Interviewer: How does the starting design, an 82-residue minibinder, sit on its target, an SGNH hydrolase-type esterase domain-containing protein from Actinomycetota?

The target is: MTVSHPFTRYVAIGDSLSEGIGDPGPTGGHRGWADRFAEILAETQPGLTYGNLAVRGKTSAQIRADQLGPALALRPDLVTVTAGMNDVVRPRYDPEAVAANIEETFARLTASGARVATMTFPDLGKISPVARRVRPRILDLNARLRDLASRYEVALLDLFPLPFTADPRMWSDDRLHASPTGHARIAAGMAHTFALPGHATWSRPLPPTTRVPTLKALGADLRWTVDHVGPWAWRRLRGHTPGDGFTAKRPVPGPVRPQHVG

The binder is: DKESLDNLSEEEFKELVKEIVAEELAKFKKEIEEEGIEDDSDEFIAHYPALNQAVLARIFKVAAERSKKGEEFRELYEFFSQ

Structure prediction before any mutation:
Amino acid sequence: MTVSHPFTRYVAIGDSLSEGIGDPGPTGGHRGWADRFAEILAETQPGLTYGNLAVRGKTSAQIRADQLGPALALRPDLVTVTAGMNDVVRPRYDPEAVAANIEETFARLTASGARVATMTFPDLGKISPVARRVRPRILDLNARLRDLASRYEVALLDLFPLPFTADPRMWSDDRLHASPTGHARIAAGMAHTFALPGHATWSRPLPPTTRVPTLKALGADLRWTVDHVGPWAWRRLRGHTPGDGFTAKRPVPGPVRPQHVG
Amino acid sequence: DKESLDNLSEEEFKELVKEIVAEELAKFKKEIEEEGIEDDSDEFIAHYPALNQAVLARIFKVAAERSKKGEEFRELYEFFSQ
Repeated sequence: MTVSHPFTRYVAIGDSLSEGIGDPGPTGGHRGWADRFAEILAETQPGLTYGNLAVRGKTSAQIRADQLGPALALRPDLVTVTAGMNDVVRPRYDPEAVAANIEETFARLTASGARVATMTFPDLGKISPVARRVRPRILDLNARLRDLASRYEVALLDLFPLPFTADPRMWSDDRLHASPTGHARIAAGMAHTFALPGHATWSRPLPPTTRVPTLKALGADLRWTVDHVGPWAWRRLRGHTPGDGFTAKRPVPGPVRPQHVG
Repeated sequence: DKESLDNLSEEEFKELVKEIVAEELAKFKKEIEEEGIEDDSDEFIAHYPALNQAVLARIFKVAAERSKKGEEFRELYEFFSQ
């Protein structure tokens, strides 16, 4: 490896995507795109330290309130921020408040001297009936993310227009969390966003598969509703939220094994 | 007025959702038959989004109406019934 990057202290903040839900690690934890991205960074920066403060279920307000201060205290030179999907899918959606929380997060991180990166949400309406119904909220949030990223010079991985993100193999059975394949592609996409070598083809279509018949696809959607929406609604009726009782997986930054350890 | 949902187990609530799905599917099949639409046709596929939306709306309606903590589901019901 002859190309290096300037980053030595990486911190991820956000929700279940950055926690890595859907991508089990070898020791039973969550790996995910942020771990994979840190491994890529370590290929040319072996001294890289990596922390991850992301917790499932957190809204933009909770990320700002609970993760931003601790992230700043770690004095990172690179921060990735994933926020907004948990806001979009709630009964009450306030786009001005969501944008303000993300803006404060971007503003304070960039003012500290850290390089900041974020991503838009893919067109999840193509894979989830719930996401399909809230698609106007996803479009609005993505427009605000693009605007904020431009105004604060935040690096942006724009997933929304990319057709491969609609492939079901990118997603776990719950149609909410990325699969191991999805996490790997997102990590490669972020690496490409920073011009790291070896990731130029990250957005290619997945290999072709046998088409699923229409009646089988409909049956799968109905089973999905029973298996995932029902239990989610039941937990909400009992006052449970996904993030309650969970803490960050990497609150203390530490070394990372390079992805291509030989 | 049906039994309150406040004391249902997760499995009992899942069974209620299965009943909702079965009822909405039966209504959908009846409508398809009355319109002369063939199974697996492109026209059949075009009605598919309405079935999913109706199932989601019914789940949220039942939650809003039959639970002390269902108020937040009223907004979801209104949203998915449009």

Designer: Its three helices gather around a largely hydrophobic helical stretch of the target, from Thr214 to Arg238. The second and third also reach target residues around Arg133, and the third meets the loop at Pro91. All structures and outcomes here are computed, with no experimental confirmation.

Interviewer: The binder's Phe44, in helix 2, rests on the target's Leu215 and Leu218. Does F44L make a better binder?

Designer: No, it's predicted to be no different, so the baseline stays. Leu44 makes no steady contact, which suggests that the ring's packing is dispensable.

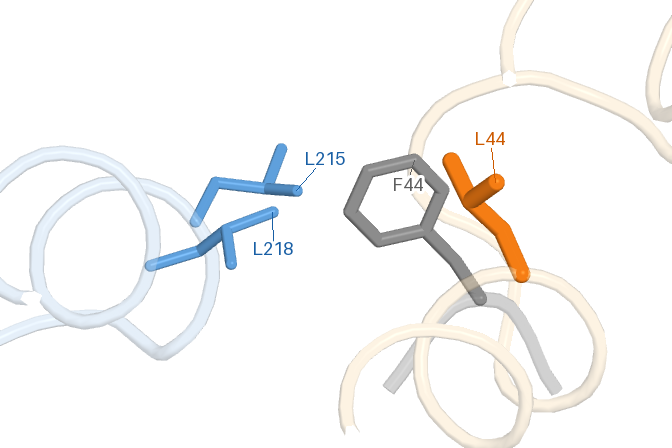
F44L beside target Leu215 and Leu218, with the old side chain gray, the new one orange and target residues blue. These views use one predicted model apiece and draw its polar contacts as dashes; the text follows the consensus of the predictions, so the two can differ.

Interviewer: Val17, in binder helix 1, touches the target's Val226. Would V17Y hurt binding?

Designer: Yes, it's predicted to hurt badly. The design has no reliable docked position, perhaps because tyrosine is too large for the space between the helices.

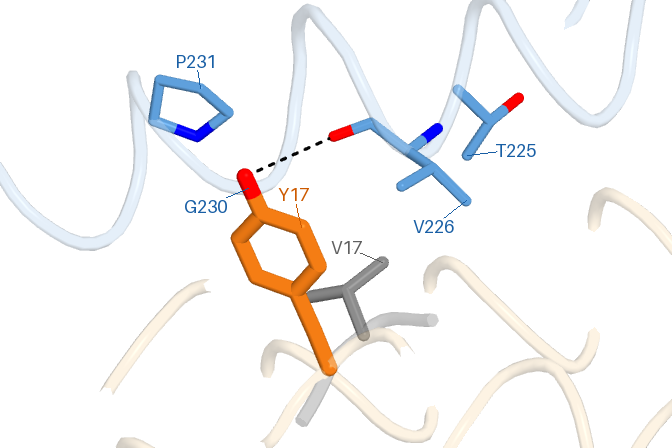
V17Y with target Thr225, Val226, Gly230 and Pro231.

Interviewer: The binder's Leu5, in a loop, only grazes target Leu237. Might you tell me whether L5M weakens binding?

Designer: It's predicted to be much weaker, again without a trustworthy placement. So marginal a contact doesn't explain that.

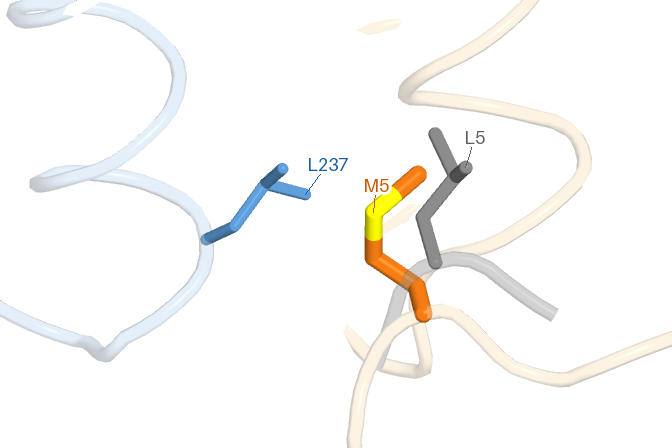
L5M near target Leu237.

Interviewer: In binder helix 3, Leu76 lies against target Pro91. Does L76Y improve things?

Designer: Yes, it does in the prediction, and this design becomes the baseline. Tyr76 keeps Pro91 and also reaches the target's Trp232, so the ring probably bridges loop and helix. Elsewhere, binder Asp40 and Tyr48 gain hydrogen bonds to target Thr214 and the Ala217 backbone, respectively.

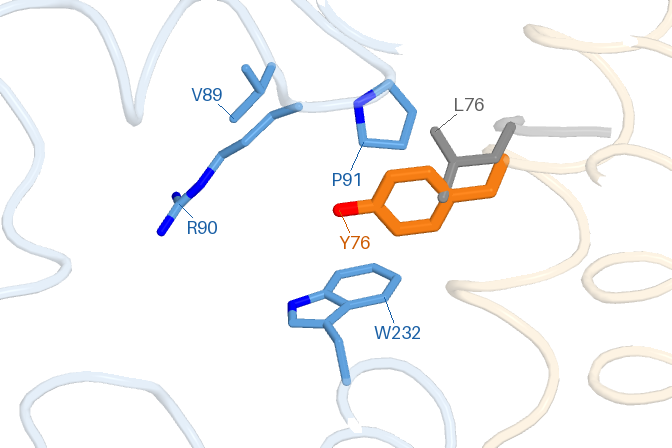
L76Y among target Val89, Arg90, Pro91 and Trp232.

Interviewer: Binder Phe13, in helix 1, covers the target's Gly230, Ala233, Trp234 and Leu237. Would F13M hurt?

Designer: Yes, it's expected to. Methionine loses Ala233 while keeping the others. A flexible chain probably fills the shallow hollow over glycine and alanine less well than a flat ring.

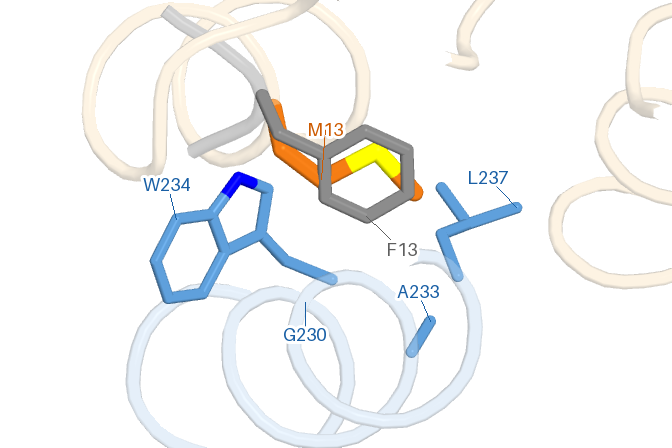
F13M with target Gly230, Ala233, Trp234 and Leu237.

Interviewer: Next door, Lys14 touches target Val226 and forms a salt bridge with Asp227. I wonder whether K14G makes a weaker binder.

Designer: Not weaker, just equivalent as modelled, and the baseline keeps lysine. Glycine holds neither contact, so that salt bridge seems to contribute little.

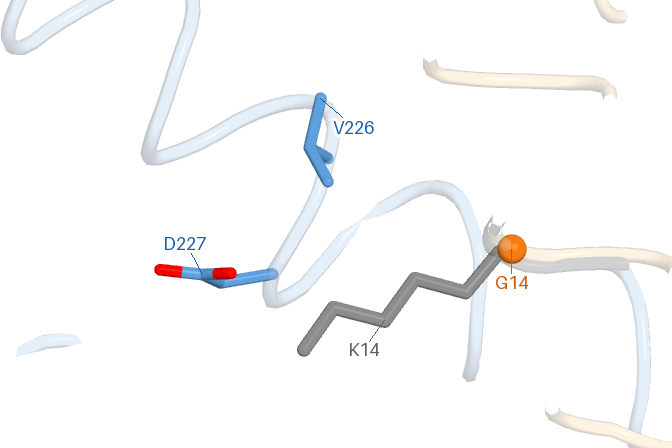
K14G opposite target Val226 and Asp227.

Interviewer: Phe73, in binder helix 3, nestles among target Trp232, Ala233, Arg236 and Leu237. Is F73W an improvement?

Designer: No, it's predicted to be far worse. Tryptophan touches the same residues, while binder Tyr48 loses its hydrogen bond to target Ala217. The larger ring may shift the binder, but the contacts hardly explain so large a drop.

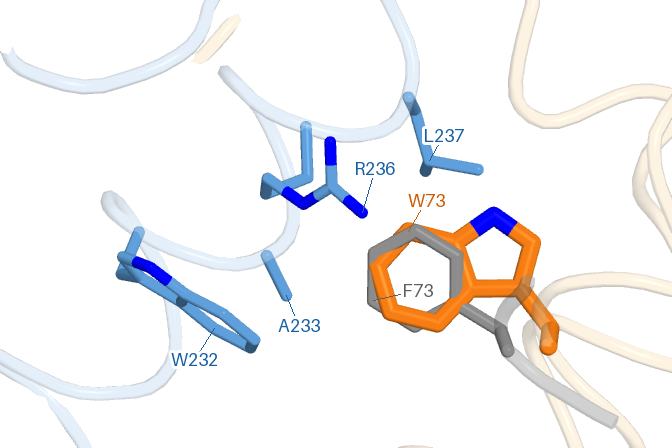
F73W among target Trp232, Ala233, Arg236 and Leu237.

Interviewer: In binder helix 2, Tyr48 lies along target Thr214, Ala217, Leu218 and Asp221, hydrogen bonding to Asp221 and the backbone. Gln53 just brushes target Arg133. Would Y48K+Q53F hurt?

Designer: No, it should help, actually, and both mutations join the baseline. Lys48 keeps Leu218 and forms a salt bridge with Asp221, while Phe53 lies against the target's Arg132 and Arg133. Opposite charges attract, and aromatic rings pair well with arginine, so either mutation could be responsible.

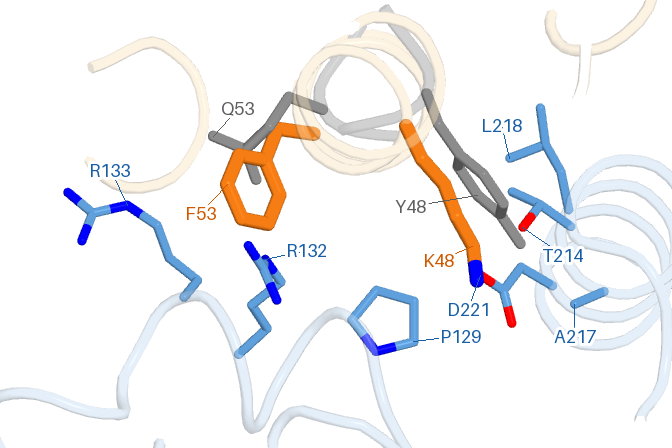
Y48K+Q53F with target Arg132, Arg133, Leu218 and Asp221.

Interviewer: With that Lys48 paired to Asp221, and binder loop residue Ser67 touching target Leu237, could you say whether K48H+S67M weakens binding?

Designer: Yes, the prediction is a far weaker binder. His48 keeps Leu218 but offers Asp221 only a hydrogen bond, and Met67 still touches Leu237. Histidine is mostly uncharged, which may matter, though methionine's bulk could equally be at fault.

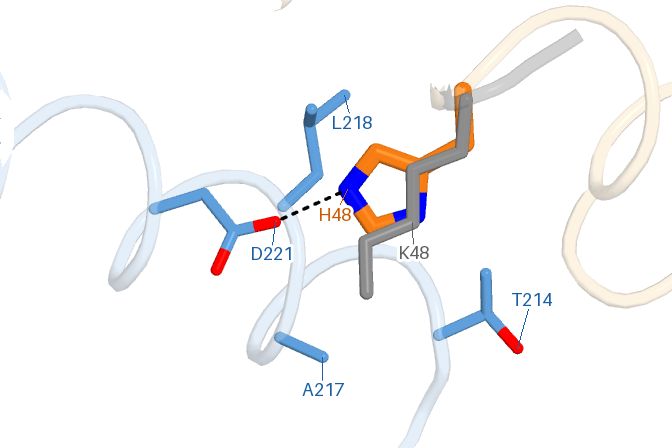
K48H with target Thr214, Ala217, Leu218 and Asp221.

Interviewer: Binder Phe13 still covers the patch around target Gly230, and Leu56, in helix 2, meets target Val229. Does F13I+L56K make a better binder?

Designer: No, a much worse one by prediction, with no dependable binding arrangement. Isoleucine removes the flat ring and lysine brings charge to a hydrophobic contact. Either could be the cause.

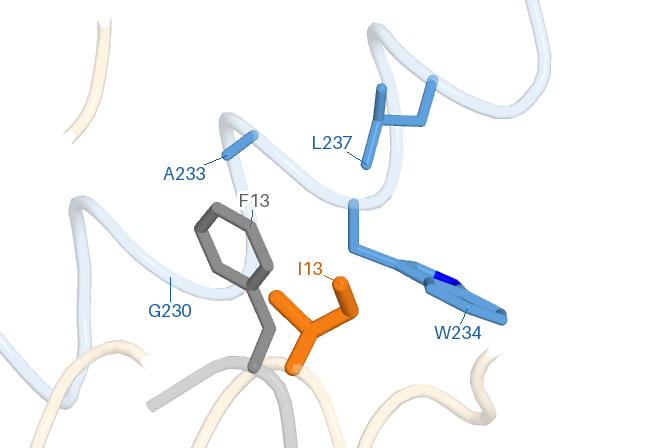
F13I with target Gly230, Ala233, Trp234 and Leu237.

Interviewer: Pro49, in binder helix 2, sits against target Arg132. Would P49D hurt its grip?

Designer: No, it's expected to help, and it enters the baseline. Asp49 stays against Arg132 and adds a salt bridge, likely a better match for this basic patch. Binder Asp40 also gains a salt bridge, to target Arg211.

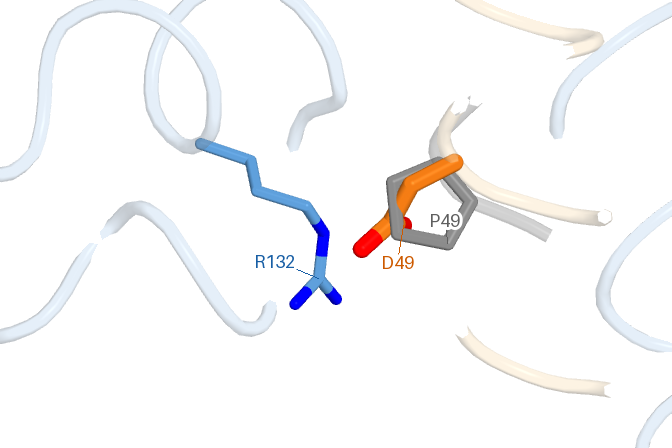
P49D beside target Arg132.

Interviewer: The binder's loop residue Leu8 hydrogen bonds through its backbone to target Trp234. I'm curious whether L8I weakens binding.

Designer: It's modelled as about equal, so leucine stays. Ile8 keeps that bond and adds a backbone bond to target Arg238. Since the backbone makes these contacts, a similar side chain presumably changes little.

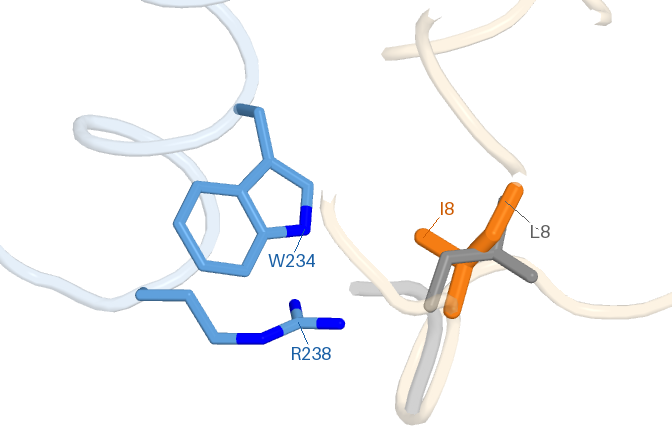
L8I with target Trp234 and Arg238.

Interviewer: Binder Lys14 still meets target Val226 and pairs with Asp227. Does K14Y improve binding?

Designer: No, it's predicted to be far worse. Tyr14 moves to target Pro231, and binder Leu8 and Ser9 lose their backbone bonds to Trp234. Glycine gave up the salt bridge harmlessly on an earlier baseline, so the likelier problem is a bulky ring displacing that loop.

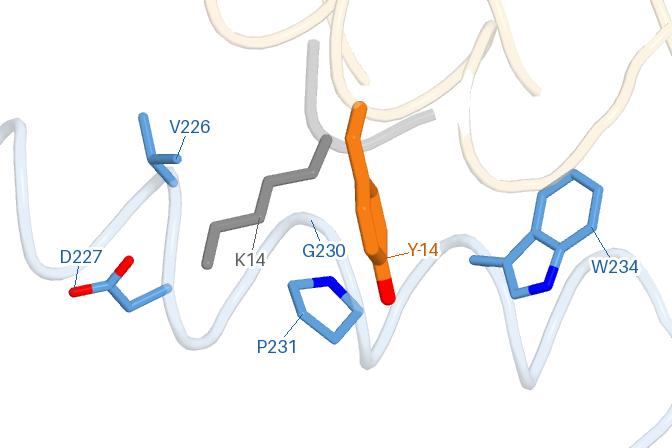
K14Y with target Val226, Asp227, Pro231 and Trp234.

Interviewer: In binder helix 2, Leu51 contacts target Leu218 and Leu222, and Ala63 contacts Leu237. Would L51F+A63V hurt?

Designer: Yes, it's predicted to hurt. Both keep their partners, but binder Phe13 loses target Leu237 and Phe44 loses Leu215. The added bulk may push neighbours away, though neither mutation can be singled out.

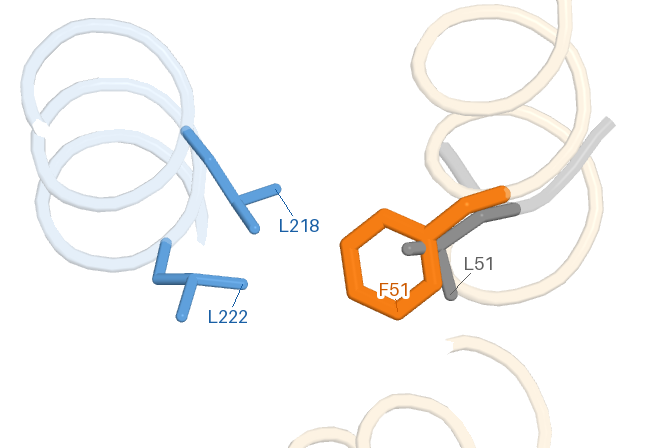
L51F against target Leu218 and Leu222.

Interviewer: Which design comes out best overall?

Designer: The one carrying Y48K+P49D+Q53F+L76Y. It has a confidently modelled interface and is predicted to bind far better than the start.

Its sequence is: DKESLDNLSEEEFKELVKEIVAEELAKFKKEIEEEGIEDDSDEFIAHKDALNFAVLARIFKVAAERSKKGEEFREYYEFFSQ

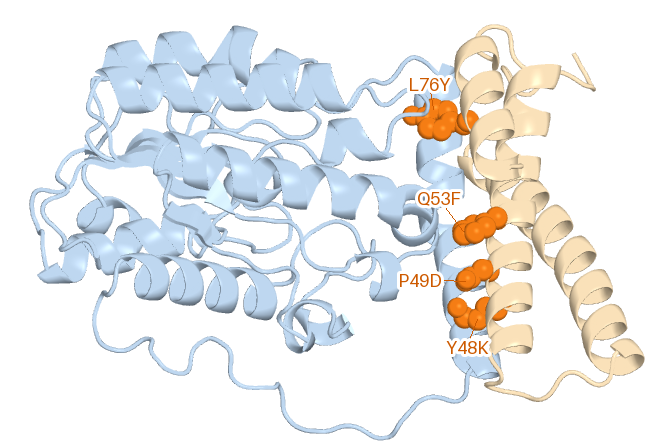
The final complex, with the target pale blue, the binder pale orange and the side chains that differ from the start as orange spheres.

Interviewer: So what does this target want from a binder?

Designer: The predictions favor closely fitted hydrophobic side chains along the target's long helical stretch: phenylalanine at binder positions 13 and 73, a compact valine at 17, and tyrosine at 76 to span target Pro91 and Trp232. They also favor aspartate at 49 facing target Arg132 and, as a pair, lysine at 48 facing Asp221 with phenylalanine at 53 against Arg132 and Arg133.

Binder positions 8 and 44 tolerate the aliphatic replacements tried, and 14 can lose its side chain. The predictions argue against tyrosine at 14 or 17, tryptophan at 73, methionine at 5 or 13, and enlarging 51 and 63 together. They also disfavor histidine at 48 combined with methionine at 67, and isoleucine at 13 combined with lysine at 56.